Varying a minibinder against a cupin domain protein

The target was a cupin domain-containing protein from Bacteroidota.

Target sequence: MNKPDRIAYLVDKLGMLPHPEGGFYAETFRHEINIQTDSGERNLSTVIYFLLTSENVSKFHRIKSDEHWFWHEGSPLNVHLLNARGHQILRLGPVDNQDCQPQQLVPAKTIFGSSVEESDSYALVSCVVAPGFDFRDFELFSEDELLQEFPNESEIIRRLT

Starting minibinder: HHHHNLSPEVRQMIREMIEEVKEMVHDASQMNVKTTDEDEKEVLSELIYMLEVLFYELRDMLQ

Nothing here was measured; every structure and every effect on binding is a prediction.

The first design made the binder mutations Q30->E + Y56->N. Q30, on helix 1, had grazed the target's N34 and N43, while Y56, on helix 2, had rested against its H19, P20, E21, F138 and L140. After these mutations, predicted affinity fell below that of the starting design, which remained the parent. N56 reached only target P20, and binder Y49 and V53 lost contacts too. Asparagine was probably too small to cover this patch.

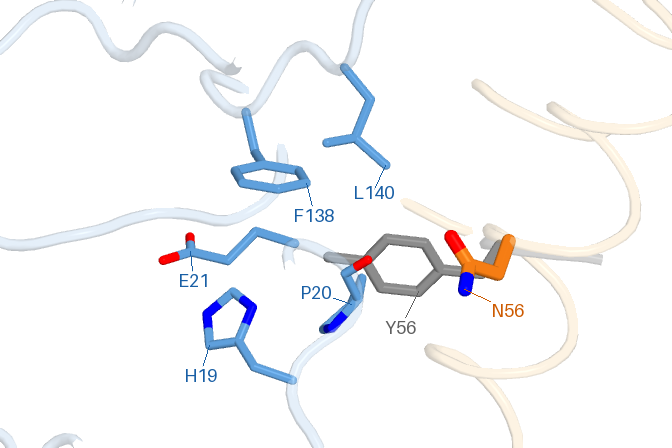
Y56->N, with the old side chain in gray, the new one in orange, and target H19, P20, E21, F138 and L140 in blue. The close-ups each come from a single predicted structure, whose polar contacts are dashed; the text follows the consensus of the predictions, so the two can differ.

Q30->L + F55->V changed the same glutamine along with a ring that had leaned on target F135 and F138. This design was expected to bind far worse than the parent. It could not be placed reliably on the target, so no contacts were available to explain the loss.

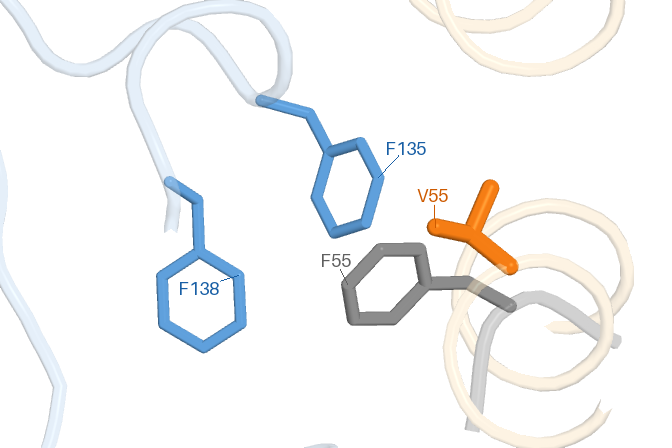
F55->V beside target F135 and F138.

K22->S + V33->P altered helix 1. K22 had lain against target F135 and R136 and hydrogen-bonded to the F138 backbone, and V33 had touched target R30 and E32. With this pair, the modelled grip was much weaker, and the binder's position became uncertain. Serine lacks lysine's reach and proline tends to disrupt helices, so either could have been responsible.

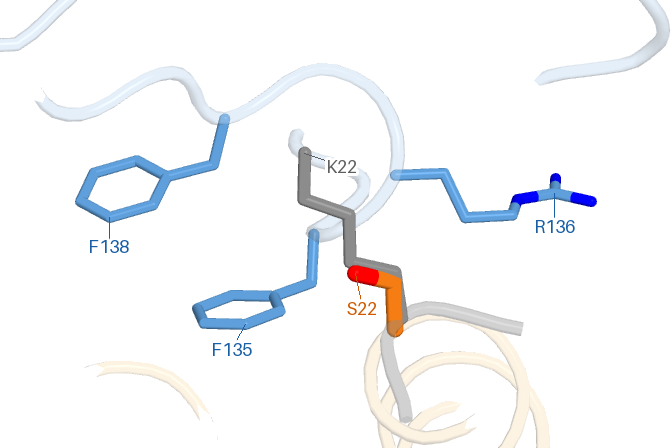
K22->S near target F135, R136 and F138.

H26->M + Y56->S replaced a histidine hydrogen-bonded to target D134 and R136, and the tyrosine covering the patch around target P20. Introduced together, they were a predicted setback for binding. No dependable arrangement emerged, perhaps because methionine could not supply those bonds and serine offered little surface.

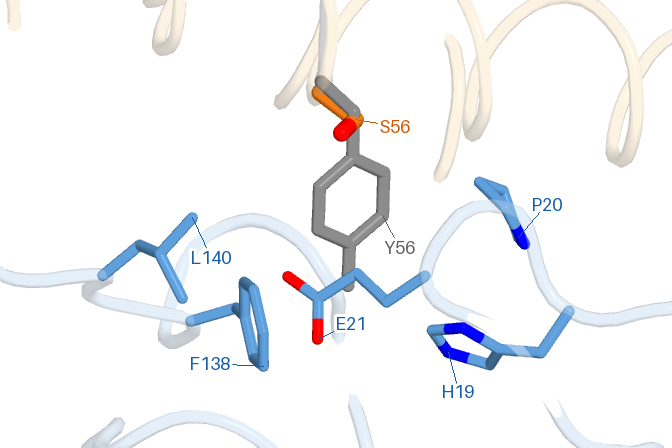
Y56->S, overlaid on the parent's pose, with target H19, P20, E21, F138 and L140.

F55->V + Y56->F changed neighboring rings, the first on target F135 and F138 and the second on the P20 patch. Afterward the binder showed a computed gain in affinity and became the parent. V55 held only target F135, while F56 kept the tyrosine's partners and added F135. Binder S29 also met target R30, and binder Y49 met target Y25. A ring without a hydroxyl may have suited this largely nonpolar patch, though neither mutation was tested alone.

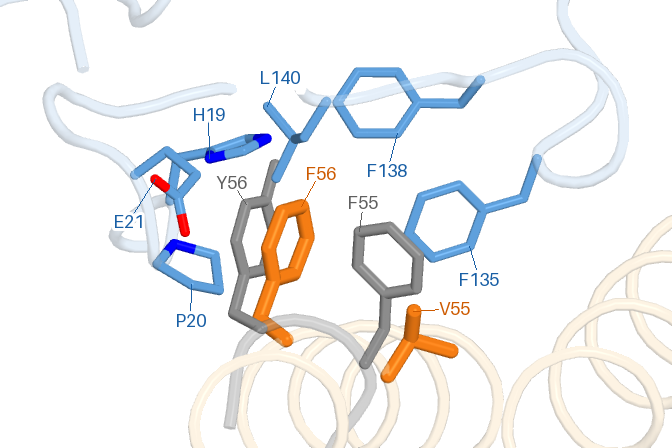
Y56->F and F55->V among target H19, P20, E21, F135, F138 and L140.

H26->F + F56->H exchanged the histidine bonded to target D134 and R136 and the phenylalanine spanning target P20, F135 and their neighbors. The prediction was for far poorer binding, with no trustworthy placement. Histidine is smaller and more polar than phenylalanine, which plausibly mattered at position 56.

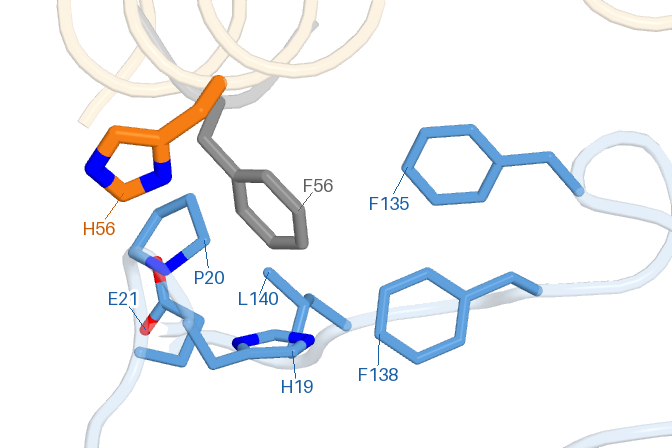
F56->H, overlaid on the parent's pose, with target P20, F135, F138 and L140.

E52->K + F56->W enlarged that same ring and reversed the charge of a residue that had hydrogen-bonded to target Y25 and touched F135. With both, the binder was predicted to grip less well. K52 kept those contacts and added target P20. W56 reached target K59 but left H19 and F135, and although helix 2 gained contacts elsewhere, helix 1 lost some with target R30 and N43. The larger side chains may have shifted the binder.

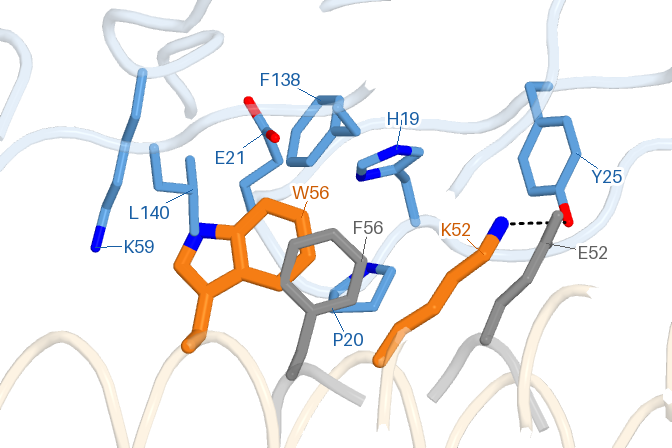
F56->W and E52->K with target H19, P20, E21, Y25, K59, F138 and L140.

V33->I + V53->F enlarged two valines, one against target R30 and E32 and the other against target P20. The pair was a severe setback for modelled binding and left the complex poorly defined. Crowding was a possible cause, particularly from a ring at position 53.

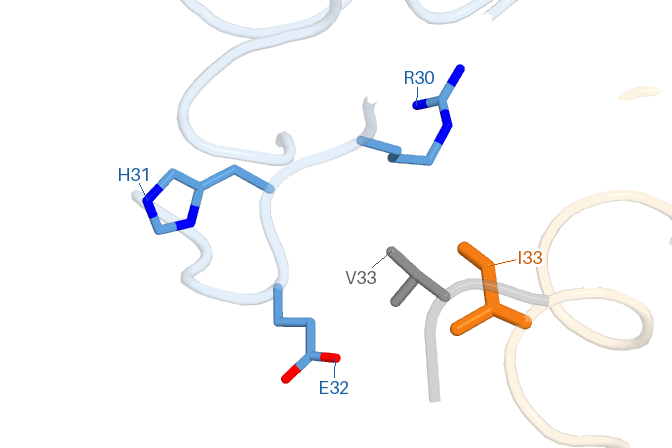
V33->I beside target R30, H31 and E32.

V25->S + F56->K replaced two hydrophobic residues that had both touched target F135, with F56 also covering the P20 patch. After the change, predicted affinity dropped steeply, and no clear binding position remained. A hydroxyl and a charged amine were probably poor partners for the target's rings.

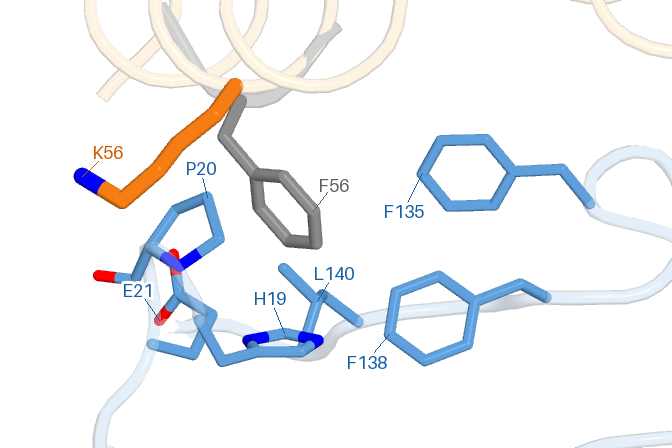
F56->K, overlaid on the parent's pose, with target P20, F135, F138 and L140.

V25->L + R59->A changed the valine on target F135 and an arginine hydrogen-bonded to the backbone of target F138. This design was expected to bind better, and it became the parent. L25 still met F135, while A59 just brushed target L140. Leucine may have filled the space more fully, or the arginine may have been costly to hold still; the contacts did not settle it.

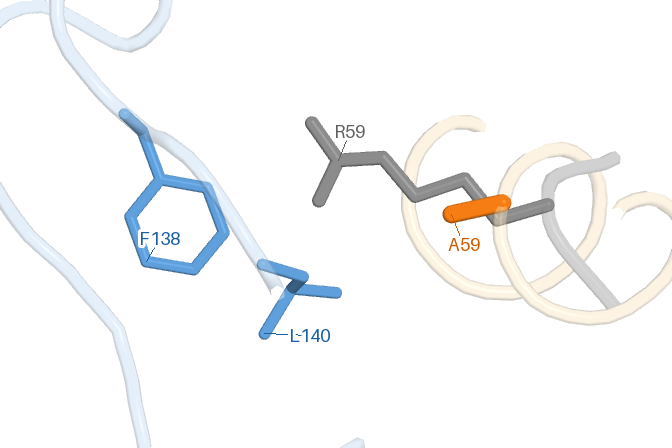
R59->A near target F138 and L140.

In Y49->F + Q63->Y, the old tyrosine had lain against target L17 and Y25 and hydrogen-bonded to the P18 backbone, and the terminal Q63 had touched target S142. With these mutations, the computed grip weakened. F49 retained only target L17, while Y63 kept S142 and added F141. That extra contact apparently did not repay the loss of the hydroxyl at position 49.

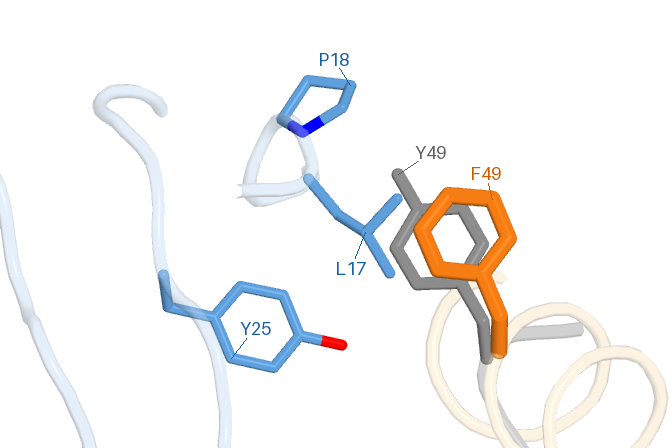
Y49->F beside target L17, P18 and Y25.

E52->A + A59->L replaced the glutamate bonded to target Y25 and the alanine skimming target L140. In this parent, they were a large predicted setback. A52 still touched target F135, L59 settled against target F138 and L140, and binder H26 gained packing with target D134. However, target Y25 lost both its hydrogen bond and its contact with binder Y49, which probably outweighed the additions.

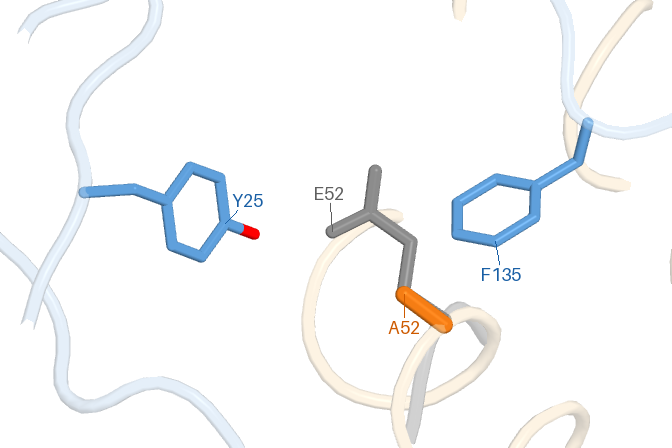
E52->A beside target Y25 and F135.

H26->F + F56->Y replaced the histidine bonded to target D134 and R136 and returned a hydroxyl to the ring on the P20 patch. Afterward, predicted affinity was about level with the parent, which was kept. Y56 had the same partners as F56. F26 traded the hydrogen bonds for packing against target E41 and R136, and binder K22 bonded to the target's F135 backbone, perhaps compensating. This tolerance suggested that histidine at 56 had been the greater problem in H26->F + F56->H.

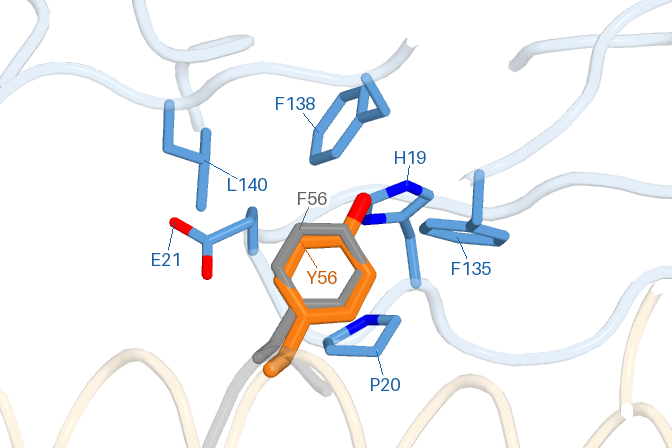
F56->Y among target H19, P20, E21, F135, F138 and L140.

V53->L + F56->K changed a valine in faint contact with target P20 and the ring covering that proline. This design was expected to bind much worse, and it found no convincing position. As with the earlier lysine at 56, putting a charge in place of the ring was a likely cause.

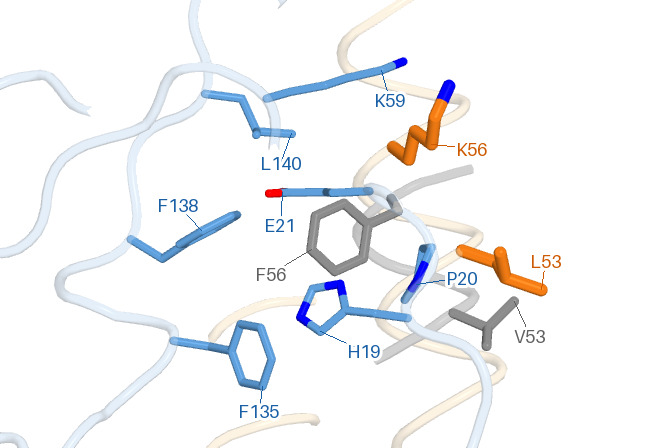
F56->K and V53->L with target H19, P20, E21, K59, F135, F138 and L140.

E23->W + A59->K altered a glutamate resting on target R136 and the alanine near target L140. With them, the modelled grip was far weaker and the placement unreliable. Removing a negative charge beside an arginine could have hurt, as could the bulk of either new residue.

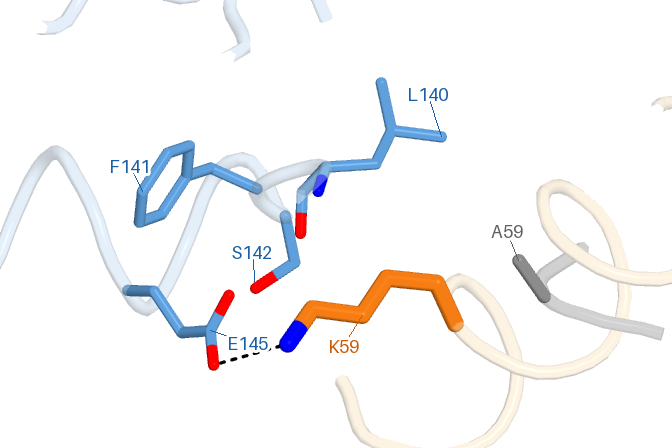
Binder A59->K near target L140, F141, S142 and E145.

S29->N + V55->F changed a serine touching target R30 and a valine touching target F135. Together they were a predicted improvement, and both passed into the new parent. N29 added a hydrogen bond to R30, and the restored F55 covered target F138 as well as F135, although binder K22 lost its bond to the F138 backbone. The amide's longer reach and the ring's broader face may both have helped.

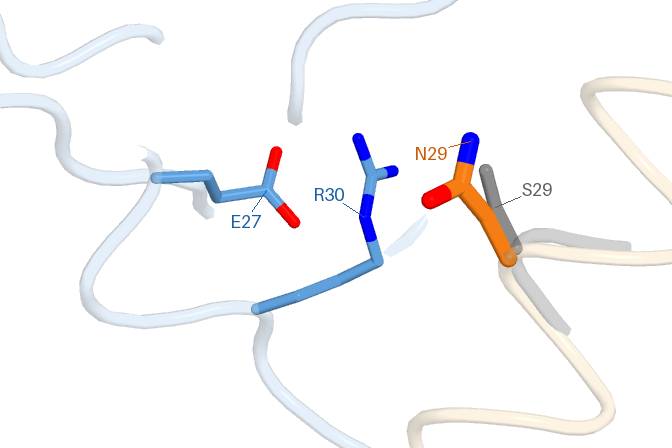
S29->N beside target E27 and R30.

Y49->I + F55->L put branched side chains in place of two rings, one meeting target L17, P18 and Y25 and the other target F135 and F138. After this, computed affinity fell sharply, and the binding geometry was uncertain. Hydrophobicity alone seemed insufficient, since isoleucine cannot make the tyrosine's hydrogen bond and neither replacement has a flat face.

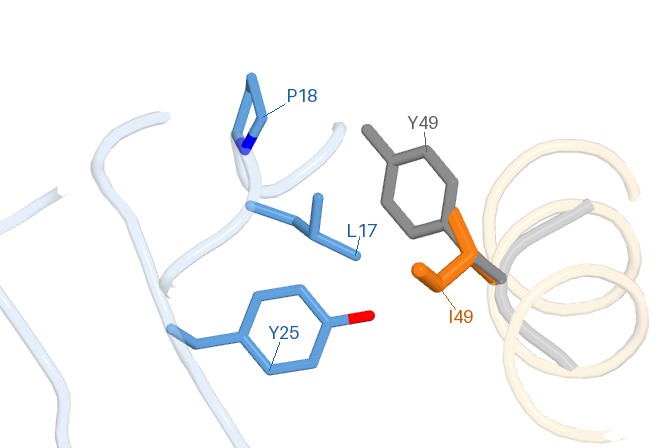
Y49->I, overlaid on the parent's pose, with target L17, P18 and Y25.

L25->K + F55->M changed two residues lying against target F135, with F55 also on F138. Binding was predicted to be far worse, with no well-defined complex. A charge beside F135 was probably unfavorable, and flexible methionine may have fitted less snugly than the ring.

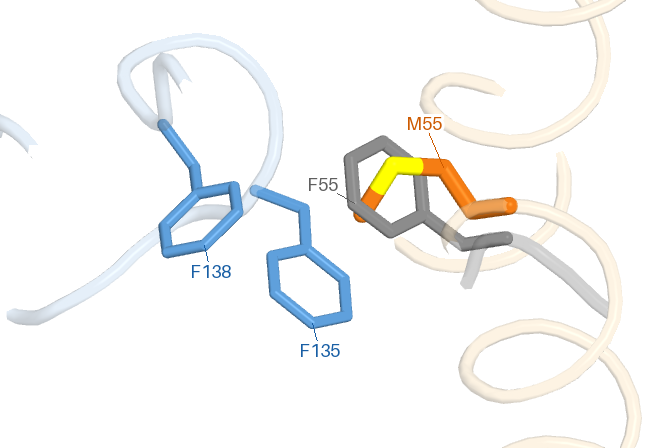
F55->M beside target F135 and F138.

K22->L + F56->Y replaced the lysine along target F135 and R136 and the phenylalanine on the P20 patch. With this pair, the binder was predicted to grip less well than the parent. Both new residues kept the same partners, so the contacts did not explain the difference.

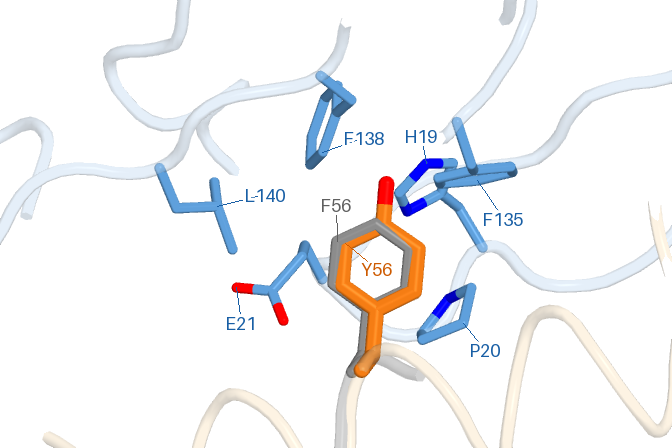
F56->Y with target H19, P20, E21, F135, F138 and L140.

The best design overall was the one produced by S29->N + V55->F, and it was predicted to bind far better than the start, with a confidently modelled interface. Because position 55 had returned to phenylalanine, its net mutations were V25->L + S29->N + Y56->F + R59->A.

Final sequence: HHHHNLSPEVRQMIREMIEEVKEMLHDANQMNVKTTDEDEKEVLSELIYMLEVLFFELADMLQ

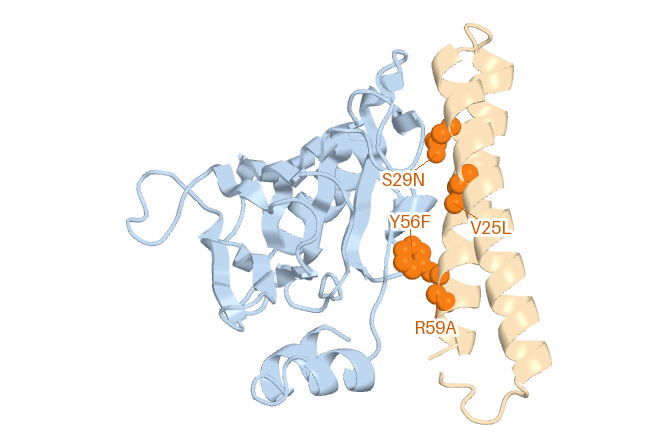
The final complex, with the target in pale blue, the binder in pale orange, and side chains that differ from the start as orange spheres.

Against this target, the predictions favored a hydrophobic center: binder L25 on target F135, binder F55 on target F135 and F138, and binder F56 stretching from those rings to target H19, P20, E21 and L140. Valine at 55 and tyrosine at 56 were workable in some combinations. Around that center, they favored polar groups able to reach a partner, with binder Y49 bonding to the target's P18 backbone, E52 to target Y25, N29 to target R30, and Q30 to target N34 and N43. Binder K22 and H26 lay against target R136, though 26 also tolerated phenylalanine in one pairing.

Since mutations always came in pairs, the things to avoid were inferences. The predictions disfavored designs with small, charged or strongly polar residues or tryptophan at binder position 56, polar residues at 25, or no hydrogen-bonding group at 49 or 52. They also favored keeping the binder's edges compact, with valine at 33 and 53 and alanine at 59.